A phenylalanine, the only aromatic residue in the binding site, sat in a loop just beyond a helix rich in aspartates. Nearby lay several arginines and a few small side chains. Together they formed the surface of ribonuclease VapC from Myxococcota that a 78-residue helical minibinder was modelled against.

Target sequence: MIEFLDSSALVKRYVPEPGSALIRRLCASGEIAVSRVVFAEVAAAVARASREGGLTDDDRDRVLDQLADDVDAFQTIELRRAVVEATRPLVTRHPLRGYDAVQLASAMAIQGRGRSLRFWSADSRLVAAARSEGLRAQIPA

Starting binder: MRSDISEEDLDQLEKKTERFAREAEEFRSRGGSRRDIRKAARRAEMAVEYLDEFDNSRARRLADSLRRILRALRRLLA

Backbone model:
């Protein structure tokens, strides 16, 4: 079983919030896949939380260092042309932001190669879209 | 205060530890890319970090096993 984490799910590894214990457990015990774009999105989310007063500068820097180290731990789906082109039908069927569609398309590419996969996102609209596309999908809680 | 780690979670981490051990031995005997060995090492490190959060004797024993595997992987990268 591959555990695919979108940006909103992966953030919970680094920033304590509801579902963080589950995500940390999945990272410790599971086989994790992410889109390449998740690292940019998580870094941006952490930096934004710091600017809004949710993290100290030291915590921000520690988290960003940890994120950089983690690049080696995950199976990373690259943002190749086929993935990008797969986003058009997804945004047509579902009200998704561009990077949400990229992450969903990346997960669908894994499952299309015959691998058993579960999709994780904190965004209920993205989870519903994933289920509509035939993926097992859950919100981390 | 952290929640207790469940026996089901410990069972899963034990299975993952066995897979890490096999993978490390395959790298030692047959070689592997430095990227793949770094990936295995970081995954083992994540498991140790998680297990160390719990005051649990089985978790400590698994973490110790993973530390031995992690050291073996790091030697291959030296």
């Amino acid at each position: 079983m591959i555990e695919f984490l979108d940006s909103s799910a992966l953030v919970k590894r680094y920033v304590p919030e509801p579902g963080s214990a589950l995500i940390r457990r999945l990272c410790a015990s599971g086989e994790i896949a992410v889109s390449r774009v998740v690292f940019a999105e998580v870094a941006a989310a952490v930096a934004r939380a710091s600017r809004e007063g949710g993290l100290t500068d030291d915590d921000r820097d520690r988290v960003l260092d940890q994120l950089a180290d983690d690049v080696d731990a995950f199976q990373t789906i690259e943002l190749r042309r086929a993935v990008v082109e797969a986003t058009r039908p997804l945004v047509t069927r579902h009200p998704l932001r561009g990077y949400d569609a990229v992450q969903l398309a990346s997960a669908m590419a894994i499952q299309g190669r015959g691998r058993s996969l579960r999709f994780w996102s904190a965004d209920s609209r993205l989870v519903a879209a994933a289920r509509s596309e035939g993926l097992r999908a859950q919100i981390p809680a | 205060m952290r929640s207790d780690i469940s026996e089901e979670d410990l069972d899963q981490l034990e299975k993952k530890t066995e897979r890490f051990a096999r993978e490390a031995e395959e790298f030692r005997s047959r070689g592997g890319s430095r990227r793949d060995i770094r990936k295995a090492a970081r995954r083992a490190e994540m498991a140790v970090e998680y297990l160390d959060e719990f005051d649990n004797s089985r978790a400590r024993r698994l973490a110790d096993s993973l530390r031995r595997i992690l050291r073996a992987l790091r030697r291959l990268l030296a």

Structures and changes in binding were all computed, not measured in a laboratory. The binder's first helix lay along target R25, A28 and S29. Its second ran from the target's acidic patch (D69, D70 and D72), past A73 and F74, to R24. Each trial edited the parent, meaning the best binder so far, and was compared with it.

Trial 1 made R2Y/M46R. Binder R2, in a loop, had been near the like charge of target R24, while M46, in the second helix, had rested against target R13, D70, A73 and F74. Predicted binding went sharply downward, and the starting design remained the parent. The variant had no reliable placement on the target. A positive charge beside R13 and the F74 ring was a plausible cause, though the tyrosine may have contributed.

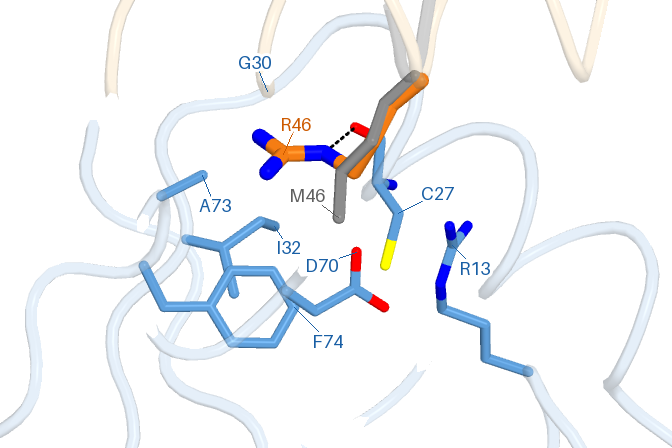
M46R beside target R13, D70, A73 and F74, with the old side chain gray, the new one orange and target residues blue. Throughout, dashed lines are the polar contacts of just the one model drawn; some don't hold up in repeat predictions, and the text doesn't count them.

Trial 2 made Q12R/R42Y. Binder Q12 had grazed target S29. R42 had lain against target D69 and A73 and formed a salt bridge with D70, despite the nearby R13. Predicted affinity fell, and the edits were dropped. Y42 hydrogen-bonded to D70 but could not pair with its charge, and the new R12 approached target R25. Binder K39 and R43 also slipped off D72 and A73. Both edits probably worsened the charge match.

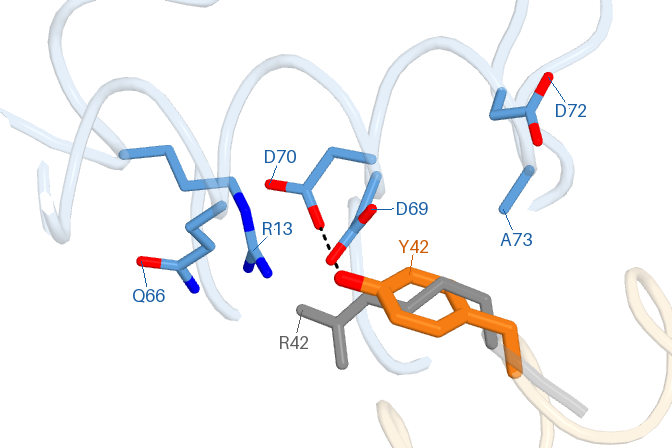
R42Y among target R13, D69, D70 and A73.

Trial 3 made R38D/R42Q, both in the second helix. Binder R38 had brushed target D72, and R42 had bridged to D70. The computed verdict was impairment, so the parent stood. D38 made no lasting contact, Q42 kept only A73, and binder K39, R43 and M46 each lost some packing. Removing positive charge opposite the aspartates seemed to loosen this whole stretch.

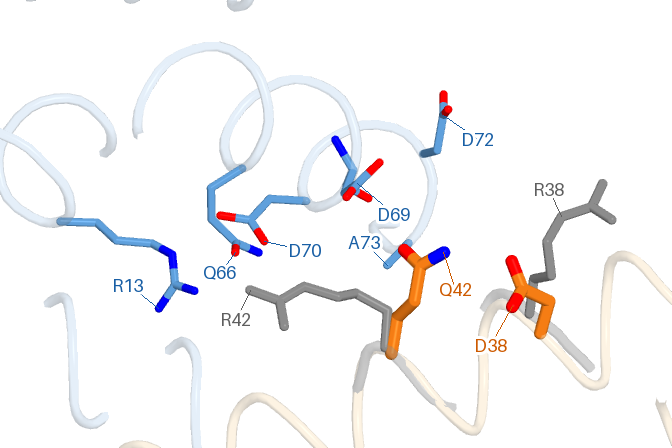
R42Q and R38D facing target D69, D70, D72 and A73.

Trial 4 made L13I/K39E. Binder L13, in the first helix, had covered target A28 and S29, while K39 had leaned on D72 and hydrogen-bonded to the backbone of F74. Modelled binding moved downward, and neither edit was kept. I13 reached only S29, and E39 stayed against D72 without the hydrogen bond. An acid facing an acid was a likely cost, as was isoleucine's different branching.

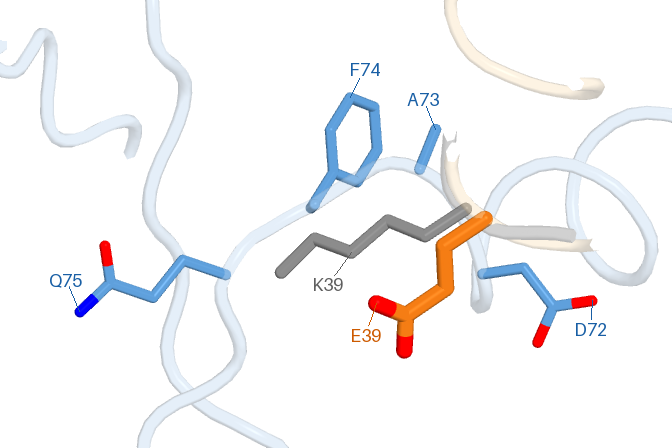
K39E near target D72, A73 and F74.

Trial 5 made M46I/E53D. Binder M46 had touched target R13, D70, A73 and F74, and E53 had formed a salt bridge with R24. Predicted affinity rose, and the variant became the parent. I46 kept R13 and F74, gave up D70 and A73, and gained C27, while the shorter D53 only skimmed R24. A compact, branched hydrocarbon may have suited the nonpolar spot by C27 and F74, but neither edit was tested alone.

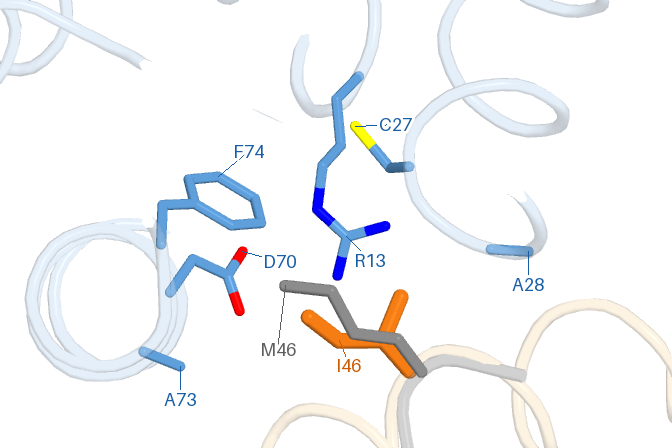
M46I among target R13, C27, D70, A73 and F74.

Trial 6 made Q12A/K16A/A44V. Binder Q12 had grazed target S29, K16 had lain on S29 and hydrogen-bonded to the backbone of A28 and G30, and A44 had made no sustained contact. The predicted verdict was improvement, and all three edits were carried forward. A16 still met S29, A12 lightly touched R25 and S29, and V44 stayed off the target. Binder L13 gained R25 and R19 found the backbone of S29, although K39 lost a contact with A73. Smaller side chains may have let the first helix settle more snugly.

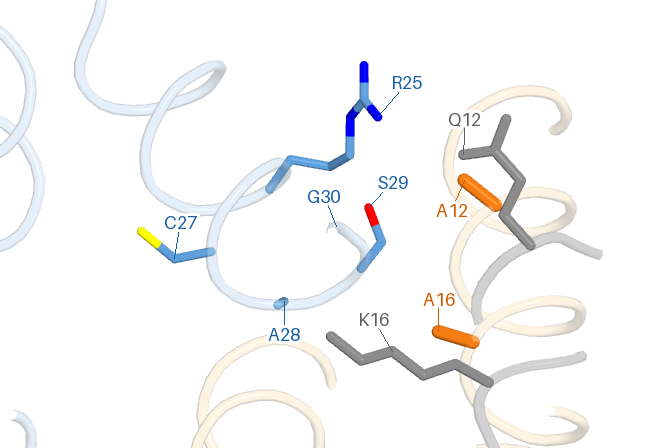
K16A and Q12A opposite target R25, A28, S29 and G30.

Trial 7 made E14R/A21G at first-helix positions that had not engaged the target. Predicted binding shifted in neither direction, and the parent was retained. Neither new residue reached the target, though binder L13 lost its contact with R25. Even a charge reversal appeared tolerable away from the interface.

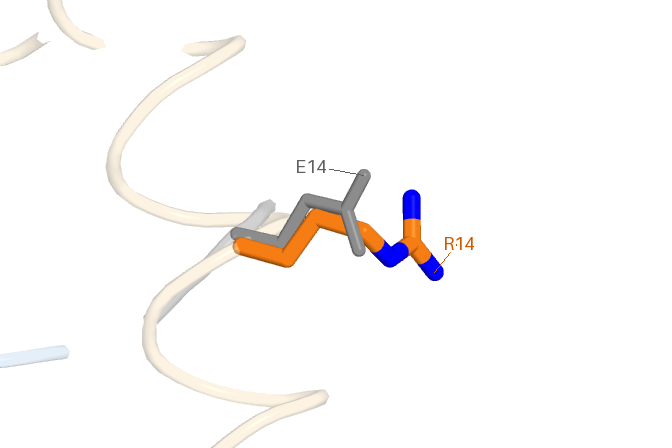
E14R, with no target residue close enough to be drawn.

Trial 8 made M1L/R28E, at the binder's amino terminus and in its first helix. Neither old residue had held a contact with the target. Computed affinity stayed about level, so the edits were left behind. L1 and E28 were equally uninvolved, which probably explained the indifference.

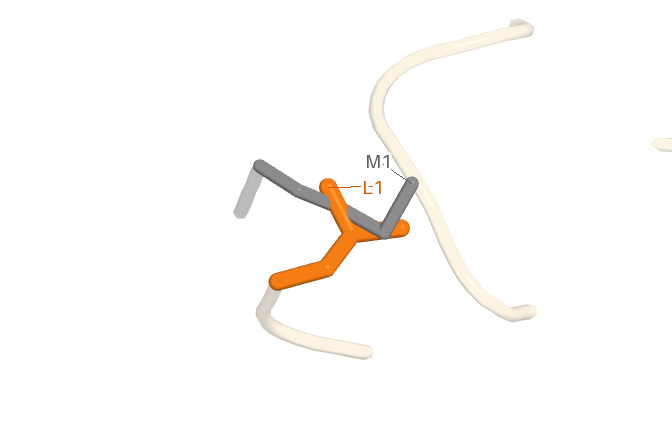
M1L, with no target residue within drawing range.

Trial 9 made R42K/R43I/E49R, all in the second helix. Binder R42 had bridged to target D70, R43 had rested on A73, and E49 had lightly touched R13 and Q66. The modelled verdict was severe impairment, and the parent stood. No dependable pose emerged. Lysine kept the charge but lacked arginine's broad hydrogen-bonding tip, isoleucine removed a charge near the acidic patch, and R49 may have repelled target R13. Their effects could not be separated.

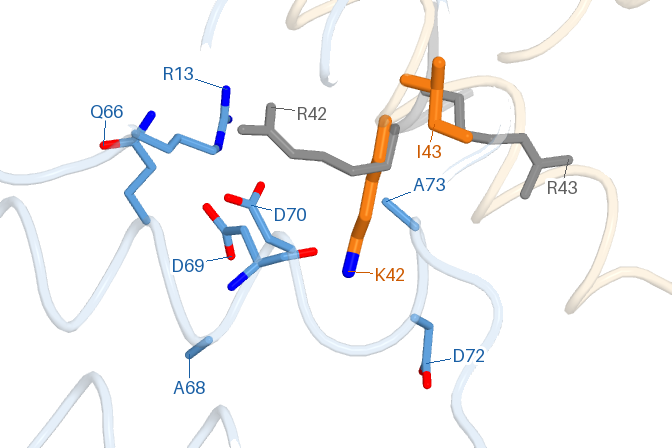
R42K and R43I near target D69, D70, D72 and A73, with the variant laid onto the parent's pose.

Trial 10 made R2G/A16S/R43L. Binder R2 had been near target R24, A16 had sat against S29, and R43 against A73. Predicted binding turned steeply downward, and the edits were discarded. The complex was too uncertain to yield contacts. Position 43 had again received a branched hydrocarbon, which perhaps fitted poorly there, but serine and glycine could also have been responsible.

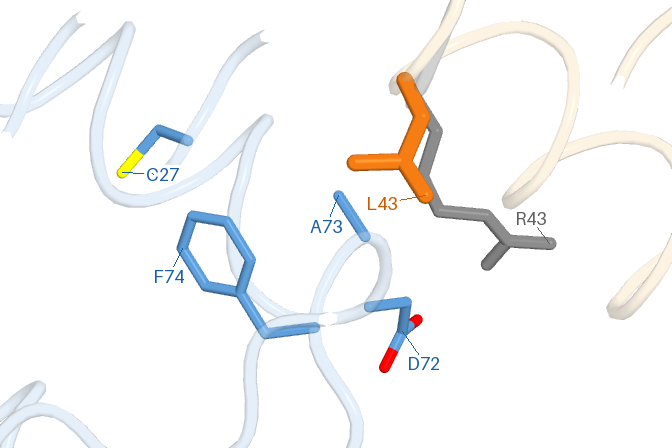
R43L near target D72, A73 and F74, with the variant superposed on the parent's pose.

Trial 11 made D9N/A47I. Binder D9, in the first helix, had lain against target R25 and formed a salt bridge with it, while A47, in the second, had just reached A28. Expected affinity fell a long way, leaving the parent in place. The variant found no convincing position. Asparagine removed the charge that matched R25, and isoleucine may have been too bulky opposite A28.

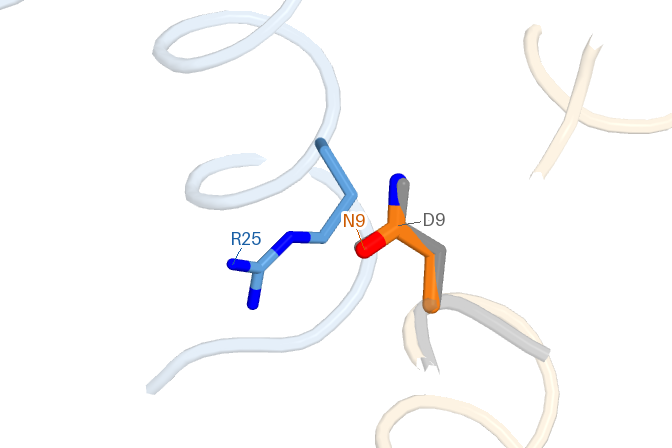
D9N beside target R25, with the variant laid onto the parent's pose.

Trial 12 made I46P/A47V. Binder I46 had nestled against target R13, C27 and F74, with A47 at the edge of A28. The computed verdict was heavy impairment, and both edits were dropped. No trustworthy arrangement was obtained. Proline lacks the backbone hydrogen a helix needs and probably distorted the middle of the binding face. Valine, like isoleucine before it, may have crowded position 47.

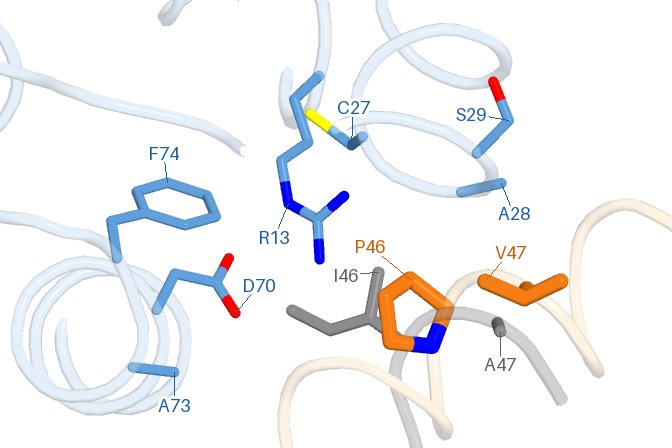
I46P and A47V near target R13, C27, A28 and F74.

Trial 13 made L13H/D53N. Binder L13 had spanned target R25, A28 and S29, and in this parent D53 had formed a salt bridge with R24. The direction of predicted binding was downward, so the parent stayed. H13 kept A28 and S29 but not R25, and N53 left the target. Binder D9 also lost its bridge to R25, and I46 its contact with C27. A weaker hold on both target arginines was the likely reason.

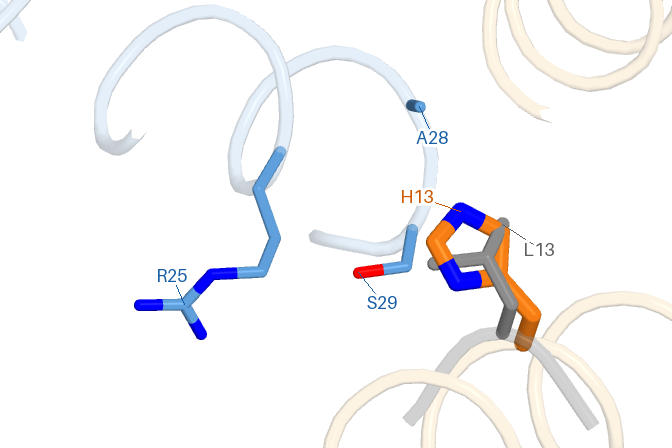
L13H against target R25, A28 and S29.

Trial 14 made F20Y/R43M/Y50F. Binder F20 had brushed target A28, R43 had rested on A73, and Y50 had lain across R24, R25 and A28. Modelled affinity held roughly level, and the variant was not adopted. F50 kept the same partners, suggesting that the ring mattered more than the hydroxyl. M43 touched A73 and F74, Y20 grazed A28 and G30, and binder K39 regained A73. Position 43 apparently could do without a charge when its side chain stayed long and flexible.

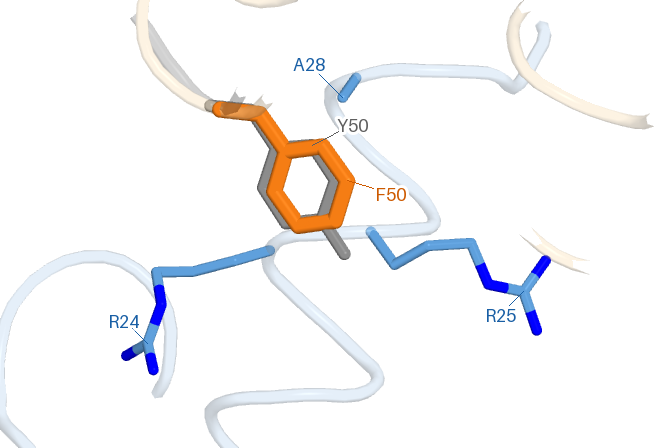
Y50F over target R24, R25 and A28.

Trial 15 made L13S/Y50D. Both old binder residues had covered target R25 and A28, with L13 extending to S29 and Y50 to R24. The predicted verdict was impairment, and the parent was kept. S13 hardly reached S29 and D50 retained only A28, although binder I46 gained A28. The aspartate formed no bridge to either arginine, suggesting that this patch wanted broad nonpolar cover more than another acid.

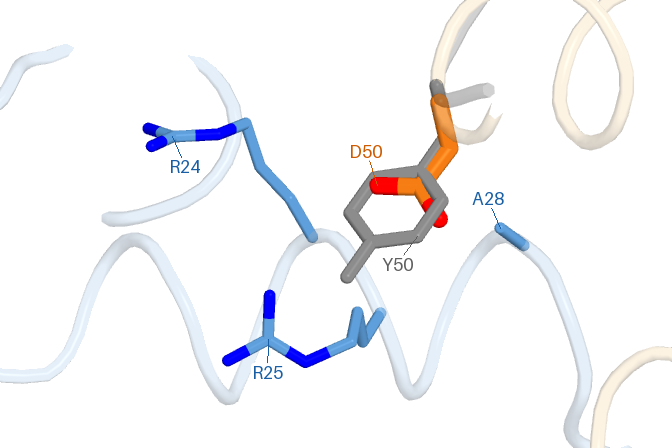
Y50D near target R24, R25 and A28.

Trial 16 made R35N/Y50D. Binder R35, in the second helix, had lightly touched target D72, and Y50 had covered R24, R25 and A28. Computed binding dropped steeply, and the edits were set aside. This time no credible pose was found. Losing the ring probably hurt again, but the slight contact of R35 did not explain the larger fall.

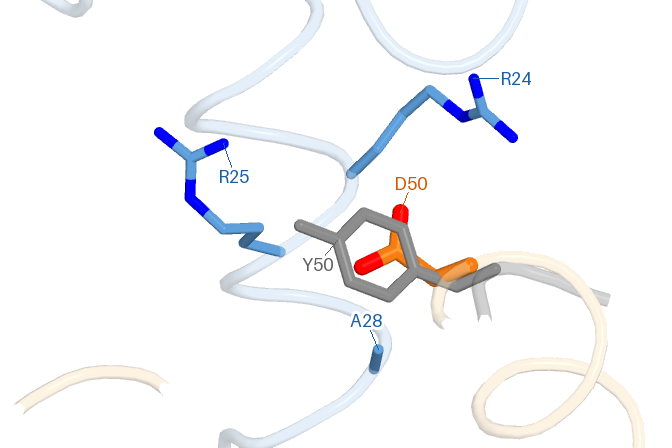
Y50D opposite target R24, R25 and A28.

Trial 17 made L13Y/R35E. Binder L13 had fitted against target R25, A28 and S29, and R35 had skirted D72. Predicted affinity fell greatly, and the parent stood. The binder could not be placed with any certainty. Tyrosine may have overfilled the space that leucine occupied, and glutamate may have been repelled by D72.

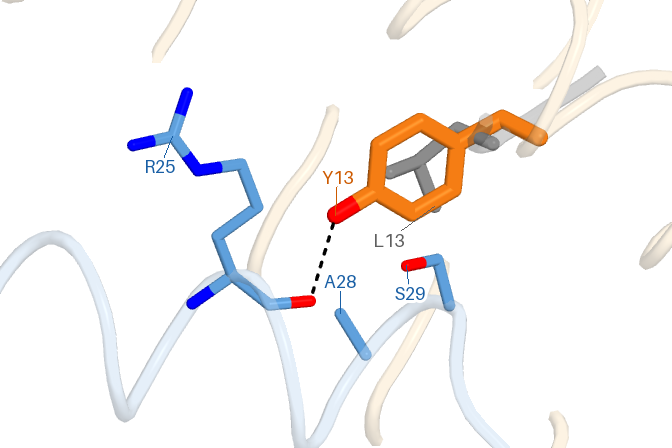
L13Y beside target R25, A28 and S29.

Trial 18 made R2H/R35A. Binder R2 had been close to target R24, and R35 at the fringe of D72. The modelled verdict was essentially no change, so the edits were not carried forward. Neither H2 nor A35 held a contact. Both arginines thus seemed dispensable, and their loss alone was unlikely to account for the large declines in trials 1, 10, 16 and 17.

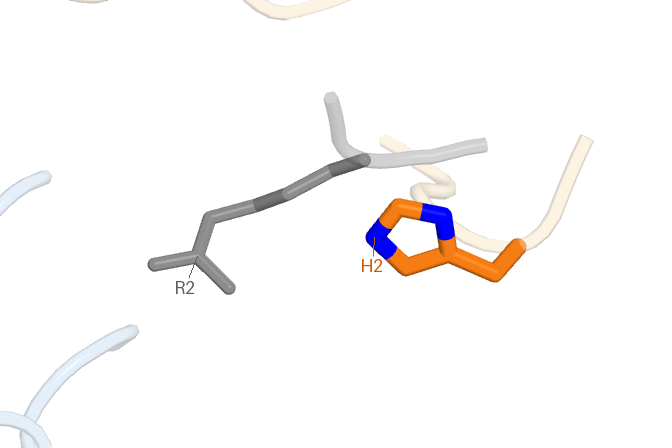
R2H, with the old binder laid onto the new pose and no target residue near enough to be drawn.

Trial 19 made S29R/S65E, in the binder's first and third helices. Neither serine had been in steady contact with the target. Predicted binding moved upward, and the variant became the parent. Binder R29 and E65 also stayed clear of the target, so their contacts did not explain the gain. Both residues favor helices more than serine does and might have steadied the fold.

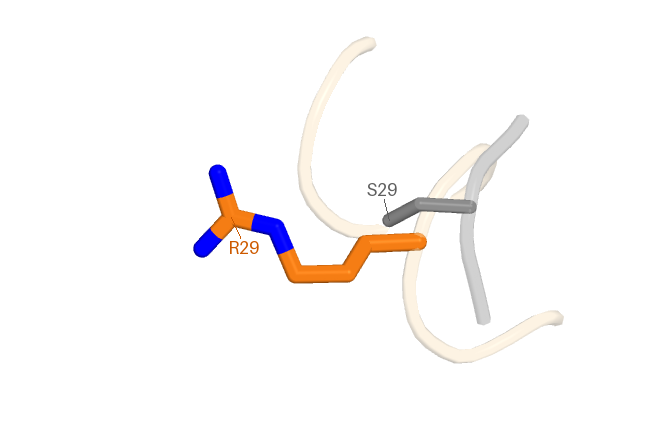
S29R, with no target residue close enough to be shown.

This variant, carrying Q12A/K16A/S29R/A44V/M46I/E53D/S65E, was the best overall. Its predicted binding was far better than that of the starting design, and its interface was modelled with confidence.

Final binder: MRSDISEEDLDALEKATERFAREAEEFRRRGGSRRDIRKAARRVEIAVEYLDDFDNSRARRLADELRRILRALRRLLA

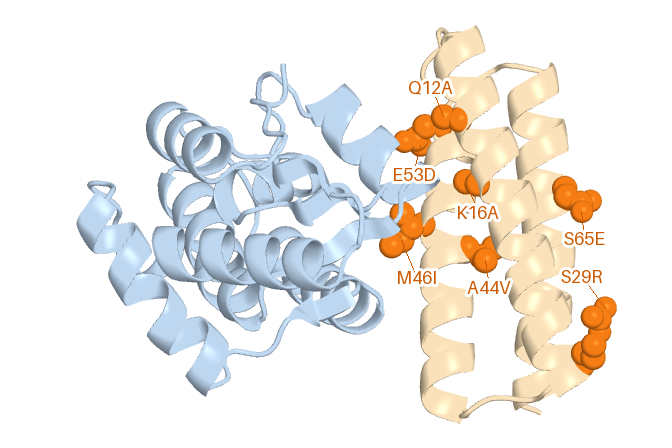
The final complex, with the target pale blue, the binder pale orange and side chains that differ from the start as orange spheres.

The predictions favored a nonpolar center flanked by matched charges, although edits always came in groups and each position's role remained an inference. At the center, binder position 46 suited isoleucine against target R13, C27 and F74. Position 50 called for an aromatic ring, tyrosine or phenylalanine, across target R24, R25 and A28. Leucine was preferred at position 13, where every replacement belonged to a poorer variant.

Opposite the target's aspartates, the favored residues were arginine at binder position 42, paired with D70, and lysine at 39. Position 43 took a long, flexible arginine or methionine against A73. Binder R35 bridged to D72 in the final model but had seemed optional. Opposite the target's arginines, acids were preferred: D9 for R25 and, less certainly, D53, whose bridge to R24 came and went. Alanines at binder positions 12 and 16 suited the approach to target S29, whose backbone accepted a hydrogen bond from R19.

The predictions argued against acids facing D72, added positive charge near target R13 or R25, proline or arginine at binder position 46, branched hydrocarbons at 43 or 47, and small polar residues in place of L13 or Y50.